Researcher: The nanobody covers a mostly helical surface of an Hpt domain-containing protein from Lachnospiraceae, where hydrophobic side chains lie among charged and polar ones. Numbering is sequential along each chain, not by an antibody scheme.

The target is: MTEEMKRELEQAGIRTEQALERFMGNEMLLERFLKKFLDDPNYGKLMKAMEEGDPKRAFEAAHTLKGVAGNLSMEPLMDAAGRITEALRKDRWEEAEALKPRIRAVYEETAGALKRIF

The starting binder is: QVQLVESGGGLVQAGGSLRLSCAASGRTSSIFLMGWFRQAPGKEREIVGAIMWNNGLTYYADSVRGRVTISRDYAQNTVYLQMNSLKPEDTAVYYCAALSLDDPGVTLKAGSYAYWGQGTQVTVSS

A model of the two together, with the target as the first chain:
């Protein structure tokens, strides 16, 4: 991983030092997981479930997205998905709906950075 | 909350093959990574490989690279470890383990895995 790649990941909110520790210093493995995140379906599933008014599927997608983001040290995305997860756990649909603009912005920033790098 | 049951172990001659299975049940949606670990007598548990639950990305330890394949049957919530060209050094108890989405950790270390099977013995004779 180049210093420019690390800088761009940090700009998108990915804590690269922490992420690398999670993978025991294996930079190539971390890069494979980050690249594979672009194929993760859970943001799309979350958006579709919210359009269809399906709280159970929305919860499952948000919870999974939060955990994937956390394991890759994508802190803004983990936080945004986590807030939706908790709103849905408490059956607060309107609160979850109000959080859609934030997770869209954070996801697009995170995924955009990954697309530019990989 | 997640239960894991291994099967498929046994005695095999050097150069042979075995396929191990790990059936997962319970809250399987909480799994981030499924790992295969092994422990030879007197040694610490070591990772053999892992598969990312959501998307099938695999990792293999250098000691087994090229000889093993990890796959998942998504419909049956079962993970397989196909082992080929087995050597006496592969003799160990093999465990499957799950790293939880709820507790991010060090993905290649046994200590970060929250759920474990009981293990299945693989013995490779010369």
């Amino acid at each position: 991983m180049t210093e420019e790649m690390k800088r761009e990941l940090e700009q998108a909110g990915i804590r690269t030092e922490q992420a690398l520790e999670r993978f025991m210093g294996n930079e190539m493995l971390l890069e494979r997981f980050l690249k594979k995140f672009l194929d993760d379906p859970n943001y799309g599933k979350l958006m579709k479930a919210m359009e269809e008014g399906d709280p159970k599927r929305a919860f499952e997608a948000a919870h999974t997205l939060k955990g994937v983001a956390g394991n890759l040290s994508m802190e803004p995305l983990m936080d945004a998905a986590g807030r939706i997860t908790e709103a849905l756990r408490k059956d607060r649909w309107e609160e979850a709906e109000a959080l859609k603009p934030r997770i869209r912005a954070v996801y697009e920033e995170t995924a955009g950075a990954l697309k530019r790098i990989f | 909350q997640v239960q894991l049951v291994e099967s498929g172990g046994g005695l095999v001659q050097a150069g042979g093959s075995l396929r191990l299975s790990c059936a997962a049940s319970g809250r399987t949606s909480s799994i981030f990574l499924m790992g295969w670990f092994r422990q030879a007598p007197g040694k610490e548990r070591e990772i053999v490989g892992a598969i990312m639950w959501n998307n099938g990305l695999t990792y293999y330890a250098d000691s087994v690279r090229g000889r093993v394949t990890i796959s998942r049957d998504y419909a049956q919530n079962t993970v397989y470890l196909q082992m080929n060209s087995l050597k006496p050094e592969d003799t160990a108890v093999y465990y499957c383990a799950a790293l939880s989405l709820d507790d991010p950790g060090v993905t290649l270390k046994a200590g970060s895995y929250a759920y474990w099977g009981q293990g299945t013995q693989v013995t490779v004779s010369s």

Modeller: Every structure and outcome here is predicted, and none is measured.

Researcher: What does p.Leu101Arg in CDR3 do?

Modeller: It is predicted to destabilize the complex greatly. Leucine rests against target Thr64, Gly67 and Val68, whereas arginine gives no reliable binding arrangement. That patch probably accommodates a long, charged side chain poorly. The starting design remains the baseline, our best so far.

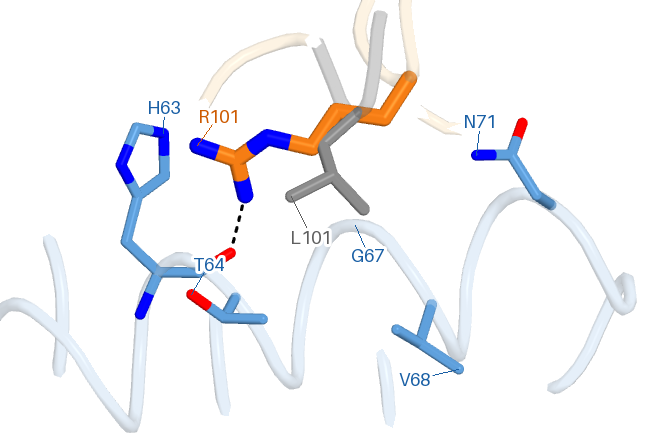
The p.Leu101Arg site, with the old side chain gray, the new one orange, and target residues including Thr64, Gly67 and Val68 blue. In every panel, a dashed line is a polar contact in that particular model; the text goes by what most predictions agree on, which may be fewer bonds.

Researcher: And p.Thr107Ile, also in CDR3?

Modeller: Predicted affinity increases, making this the baseline. Isoleucine keeps the backbone hydrogen bond with target Arg22 and contact with Phe23, gives up threonine's additional hydrogen bond, and reaches target Phe33. Binder Val106 also gains contact with Arg22. Nonpolar packing against the aromatic rings apparently outweighs the lost bond.

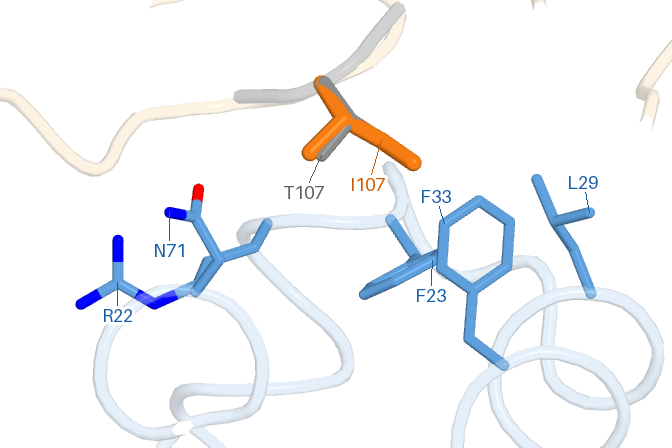
Substitution p.Thr107Ile beside target Arg22, Phe23 and Phe33.

Researcher: What about p.Met34Val in CDR1?

Modeller: Computed binding is essentially unchanged, so the baseline stays. Neither side chain consistently touches the target.

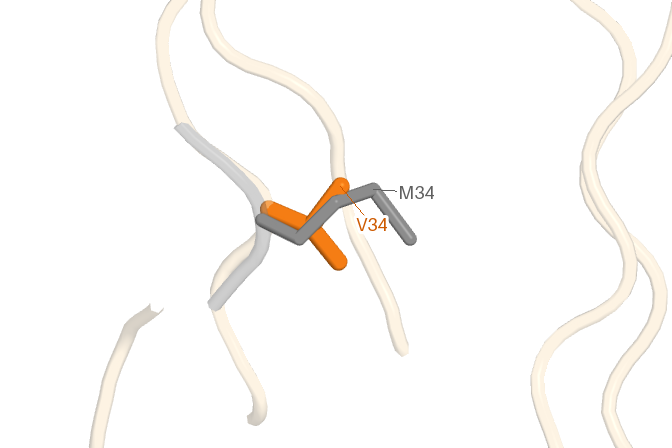
Substitution p.Met34Val, with no target residue near enough to draw.

Researcher: Suppose p.Asn54Ile and p.Asn55Thr in CDR2 accompany p.Val106Tyr in CDR3?

Modeller: Predicted affinity holds about level, and none is kept. Ile54 replaces glancing contacts with packing against target Pro41, while Thr55 still meets target Lys36. Tyr106 adds target Glu21 to valine's partners, Arg22 and Met24. Extra contact alone does not guarantee a gain.

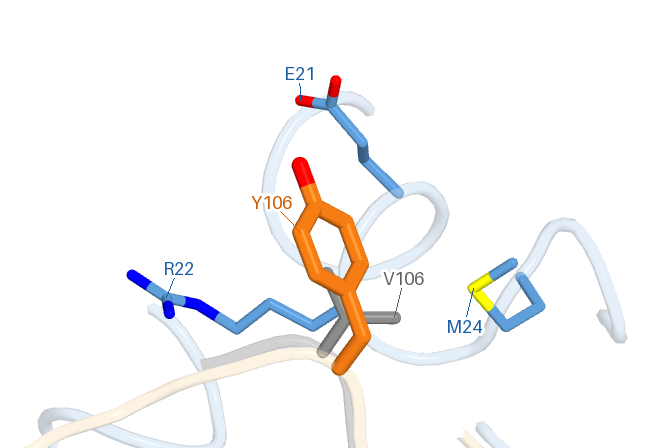
Substitution p.Val106Tyr beside target Glu21, Arg22 and Met24.

Researcher: How does the trial of p.Phe32Leu, p.Pro104Ser and p.Gly105Arg fare?

Modeller: The modelled interface deteriorates sharply, and the set is dropped. In the baseline, CDR1's Phe32 lies against target Phe33, Val68 and Asn71, CDR3's Pro104 meets target Gly70 and Asn71, and binder Gly105 grazes the surface. The variant cannot be placed confidently. Losing an aromatic ring or changing the loop's flexibility could each contribute.

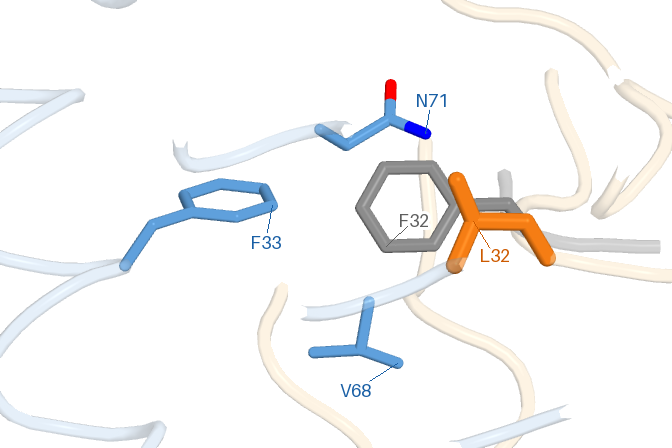
Substitution p.Phe32Leu near target Phe33, Val68 and Asn71.

Researcher: What follows from p.Phe32Ser with p.Leu57Ile and p.Tyr59Phe?

Modeller: Computed binding goes down steeply, so the baseline stands. Ser32 only brushes target Asn71. In CDR2, Ile57 loses target Arg32, although Phe59 gains target Phe33. Binder Leu33, Asn55 and Leu101 also lose contacts. The missing Phe32 ring is a plausible cause, but it is not isolated.

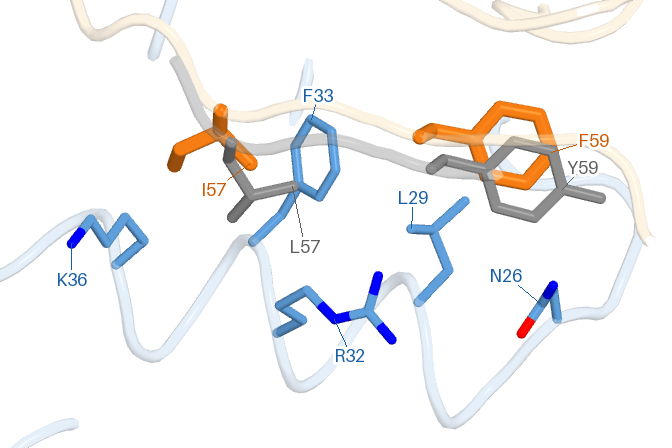
Substitutions p.Leu57Ile and p.Tyr59Phe near target Leu29, Arg32, Phe33 and Lys36.

Researcher: And p.Asn54Ile and p.Asn55Thr with p.Ser100Ala in CDR3?

Modeller: The modelled interface improves, and all three enter the baseline. Ile54 again meets target Pro41, Thr55 retains target Lys36, and Ala100, like serine, skims target Asn71. Binder Leu101 gains a backbone hydrogen bond to Asn71, while binder Asp102 loses its bond to target His63. Alanine may let the loop settle differently, though it is never tried alone.

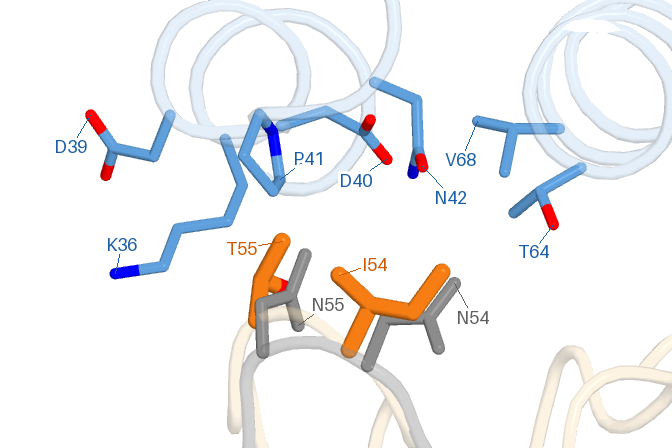
Substitutions p.Asn54Ile and p.Asn55Thr near target Lys36 and Pro41.

Researcher: What happens with p.Ile54Leu, p.Leu101Met and p.Gly105Met?

Modeller: Predicted affinity decreases greatly, and they are discarded. No dependable arrangement emerges to show what becomes of Ile54's contact with target Pro41 or Leu101's packing around target Gly67. All the replacements are nonpolar, so shape or crowding may be responsible.

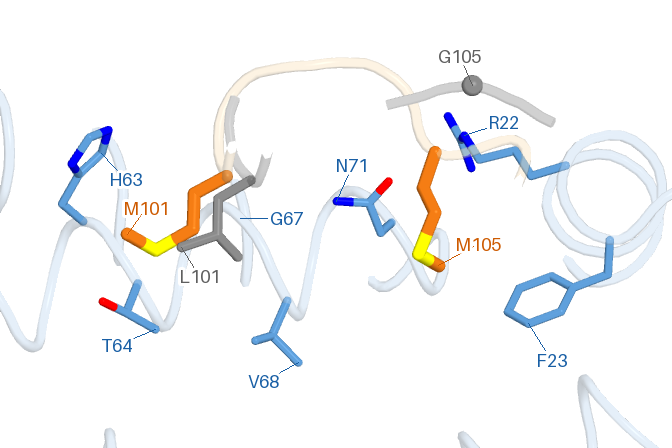
Substitutions p.Leu101Met and p.Gly105Met near target Arg22, Gly67, Val68 and Asn71.

Researcher: And p.Leu101Lys alone?

Modeller: Computed binding goes far down, so leucine stays. Its packing and backbone bond to target Asn71 give way to an uncertain placement. As with arginine, a charge seems ill suited to this patch.

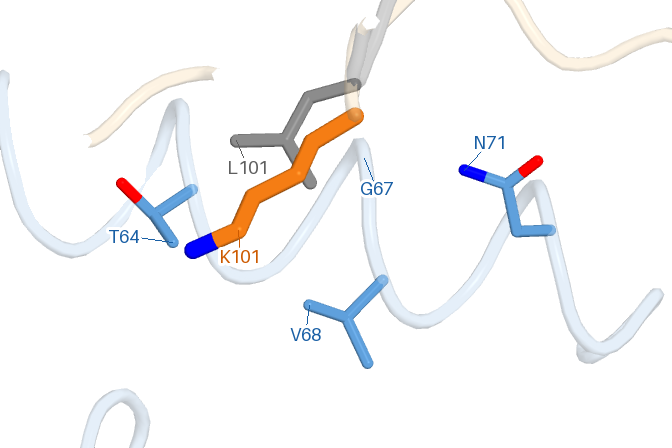
Substitution p.Leu101Lys beside target Thr64, Gly67, Val68 and Asn71.

Researcher: How about p.Ile54Tyr, p.Val106Ala and p.Leu108Ala?

Modeller: Together they are predicted to destabilize the complex and are not kept. Tyr54 adds target Asn42 and Thr64, but Ala106 loses firm contact with target Arg22 and Met24, and Ala108 no longer reaches target Leu29. Binder Tyr59 and Ile107 pick up Met24, apparently without compensating for the smaller CDR3 side chains.

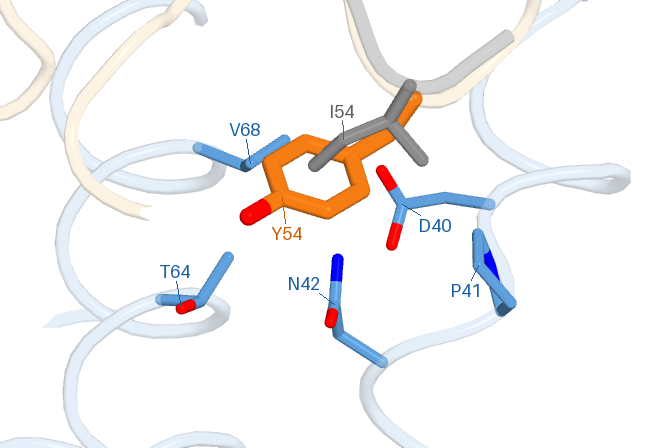
Substitution p.Ile54Tyr near target Pro41, Asn42 and Thr64.

Researcher: What does p.Leu108Tyr do by itself?

Modeller: Predicted affinity decreases, leaving the baseline intact. Tyrosine keeps target Met24 but loses Leu29, and binder Ile107 loses target Phe33. Since alanine also misses Leu29, leucine's shape probably matters more than bulk.

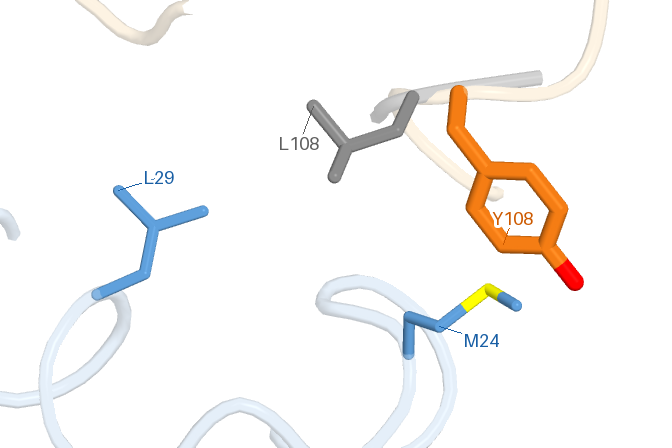
Substitution p.Leu108Tyr beside target Met24 and Leu29.

Researcher: What of the trial combining p.Ile54Val, p.Leu57Pro and p.Leu101Glu?

Modeller: The modelled interface deteriorates severely, so none carries forward. Val54 retains target Pro41, but Pro57 loses target Arg32. Glu101 hydrogen-bonds to target His63 and still touches Gly67, while giving up Thr64, Val68 and the Asn71 bond. Binder Ile107 loses target Phe33. New contacts elsewhere, including a backbone bond from binder Ser29 to target Thr64, seem insufficient to offset this.

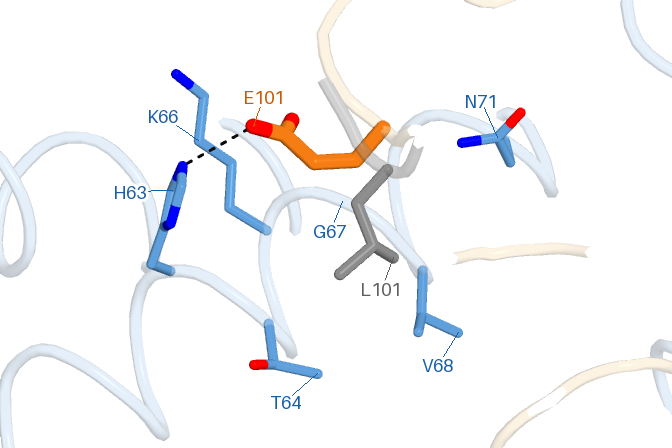
Substitution p.Leu101Glu near target His63, Thr64, Gly67 and Val68.

Researcher: And p.Leu101Asp alone?

Modeller: Computed binding goes down sharply, and leucine is retained. Aspartate touches only target Gly67, losing Thr64, Val68 and the Asn71 bond. Either charge thus appears a poor replacement for hydrophobic packing here.

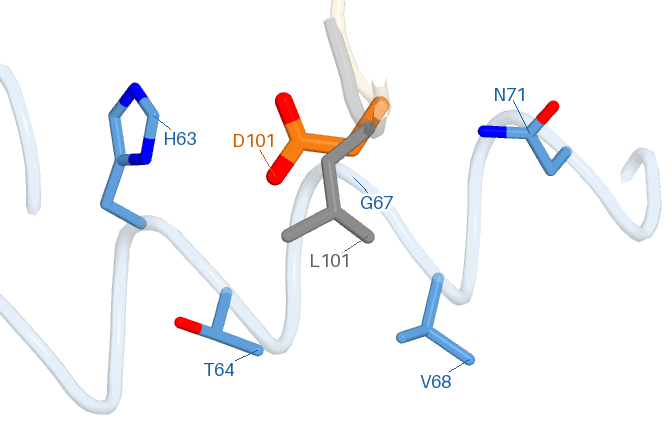
Substitution p.Leu101Asp near target Thr64, Gly67, Val68 and Asn71.

Researcher: What comes of p.Leu33Ser, p.Leu99Arg and p.Val106Ile?

Modeller: A large decrease in predicted affinity rules the set out. In CDR1, Ser33 loses leucine's contact with target Phe33. In CDR3, Arg99 hydrogen-bonds to target Asn71, which leucine only grazes, and Ile106 keeps valine's partners. Lost hydrophobic cover or the added charge could explain the drop.

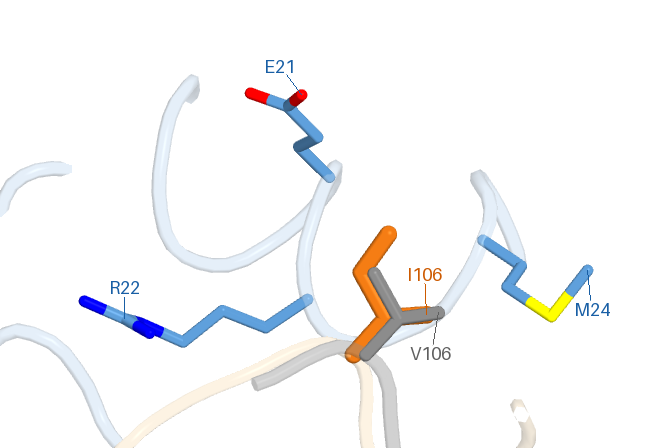
Substitution p.Val106Ile beside target Glu21, Arg22 and Met24.

Researcher: And p.Met34Val, p.Asp103Lys and p.Val106Tyr?

Modeller: This combination is predicted to stabilize the complex and becomes the baseline. Tyr106 again adds target Glu21, while binder positions 34 and 103 make no lasting contact before or after. Both p.Met34Val and p.Val106Tyr appear in neutral trials, so the charge reversal at CDR3 position 103 may matter. However, the baseline differs too, and the contacts do not settle the cause.

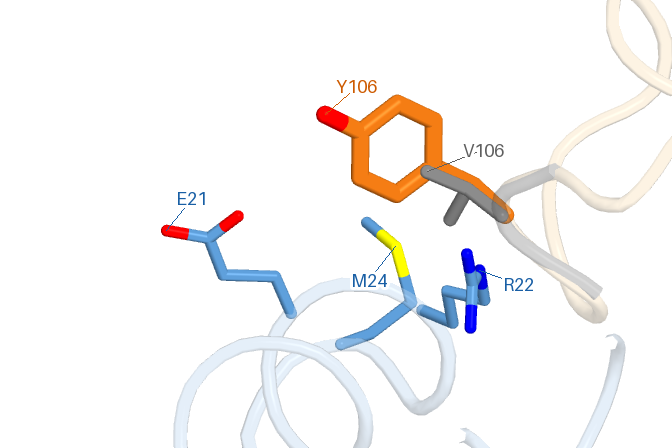
Substitution p.Val106Tyr with target Glu21, Arg22 and Met24.

Researcher: Which design is best overall?

Modeller: That one, with a confidently modelled interface and predicted affinity far above the start. It carries p.Met34Val, p.Asn54Ile, p.Asn55Thr, p.Ser100Ala, p.Asp103Lys, p.Val106Tyr and p.Thr107Ile.

Its sequence is: QVQLVESGGGLVQAGGSLRLSCAASGRTSSIFLVGWFRQAPGKEREIVGAIMWITGLTYYADSVRGRVTISRDYAQNTVYLQMNSLKPEDTAVYYCAALALDKPGYILKAGSYAYWGQGTQVTVSS

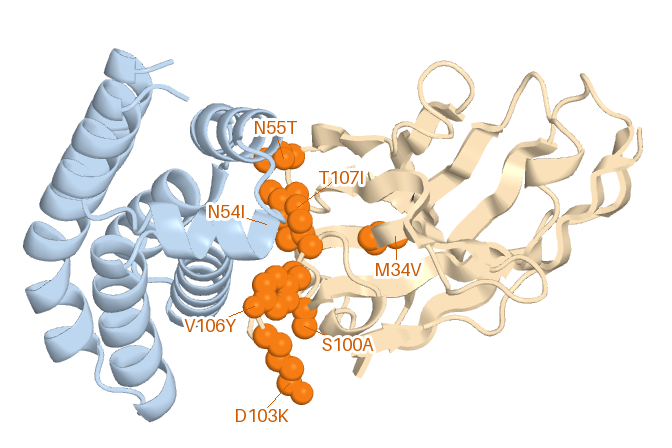
The final complex, with the target pale blue, the binder pale orange and side chains that differ from the start as orange spheres.

Researcher: What does this target want from a binder?

Modeller: The predictions favor well-fitted hydrophobic side chains. In CDR3, that means Leu101 against target Thr64, Gly67 and Val68, Ile107 against target Phe23 and Phe33, and Leu108 against target Met24 and Leu29. Binder Phe32, Leu33, Met52 and Leu57 also surround target Phe33, though Met52 is never varied and the others change only in groups. Backbone hydrogen bonds from binder Thr58, Leu101 and Ile107 reach target Arg32, Asn71 and Arg22, respectively. Binder Ile54 and Tyr106 extend the packing, but are favored only within combinations.

The predictions argue against either charge at binder position 101 and tyrosine at 108. Less certainly, they disfavor serine at 32 or 33, shrinking 106 and 108 together, and bulky replacements for Gly105.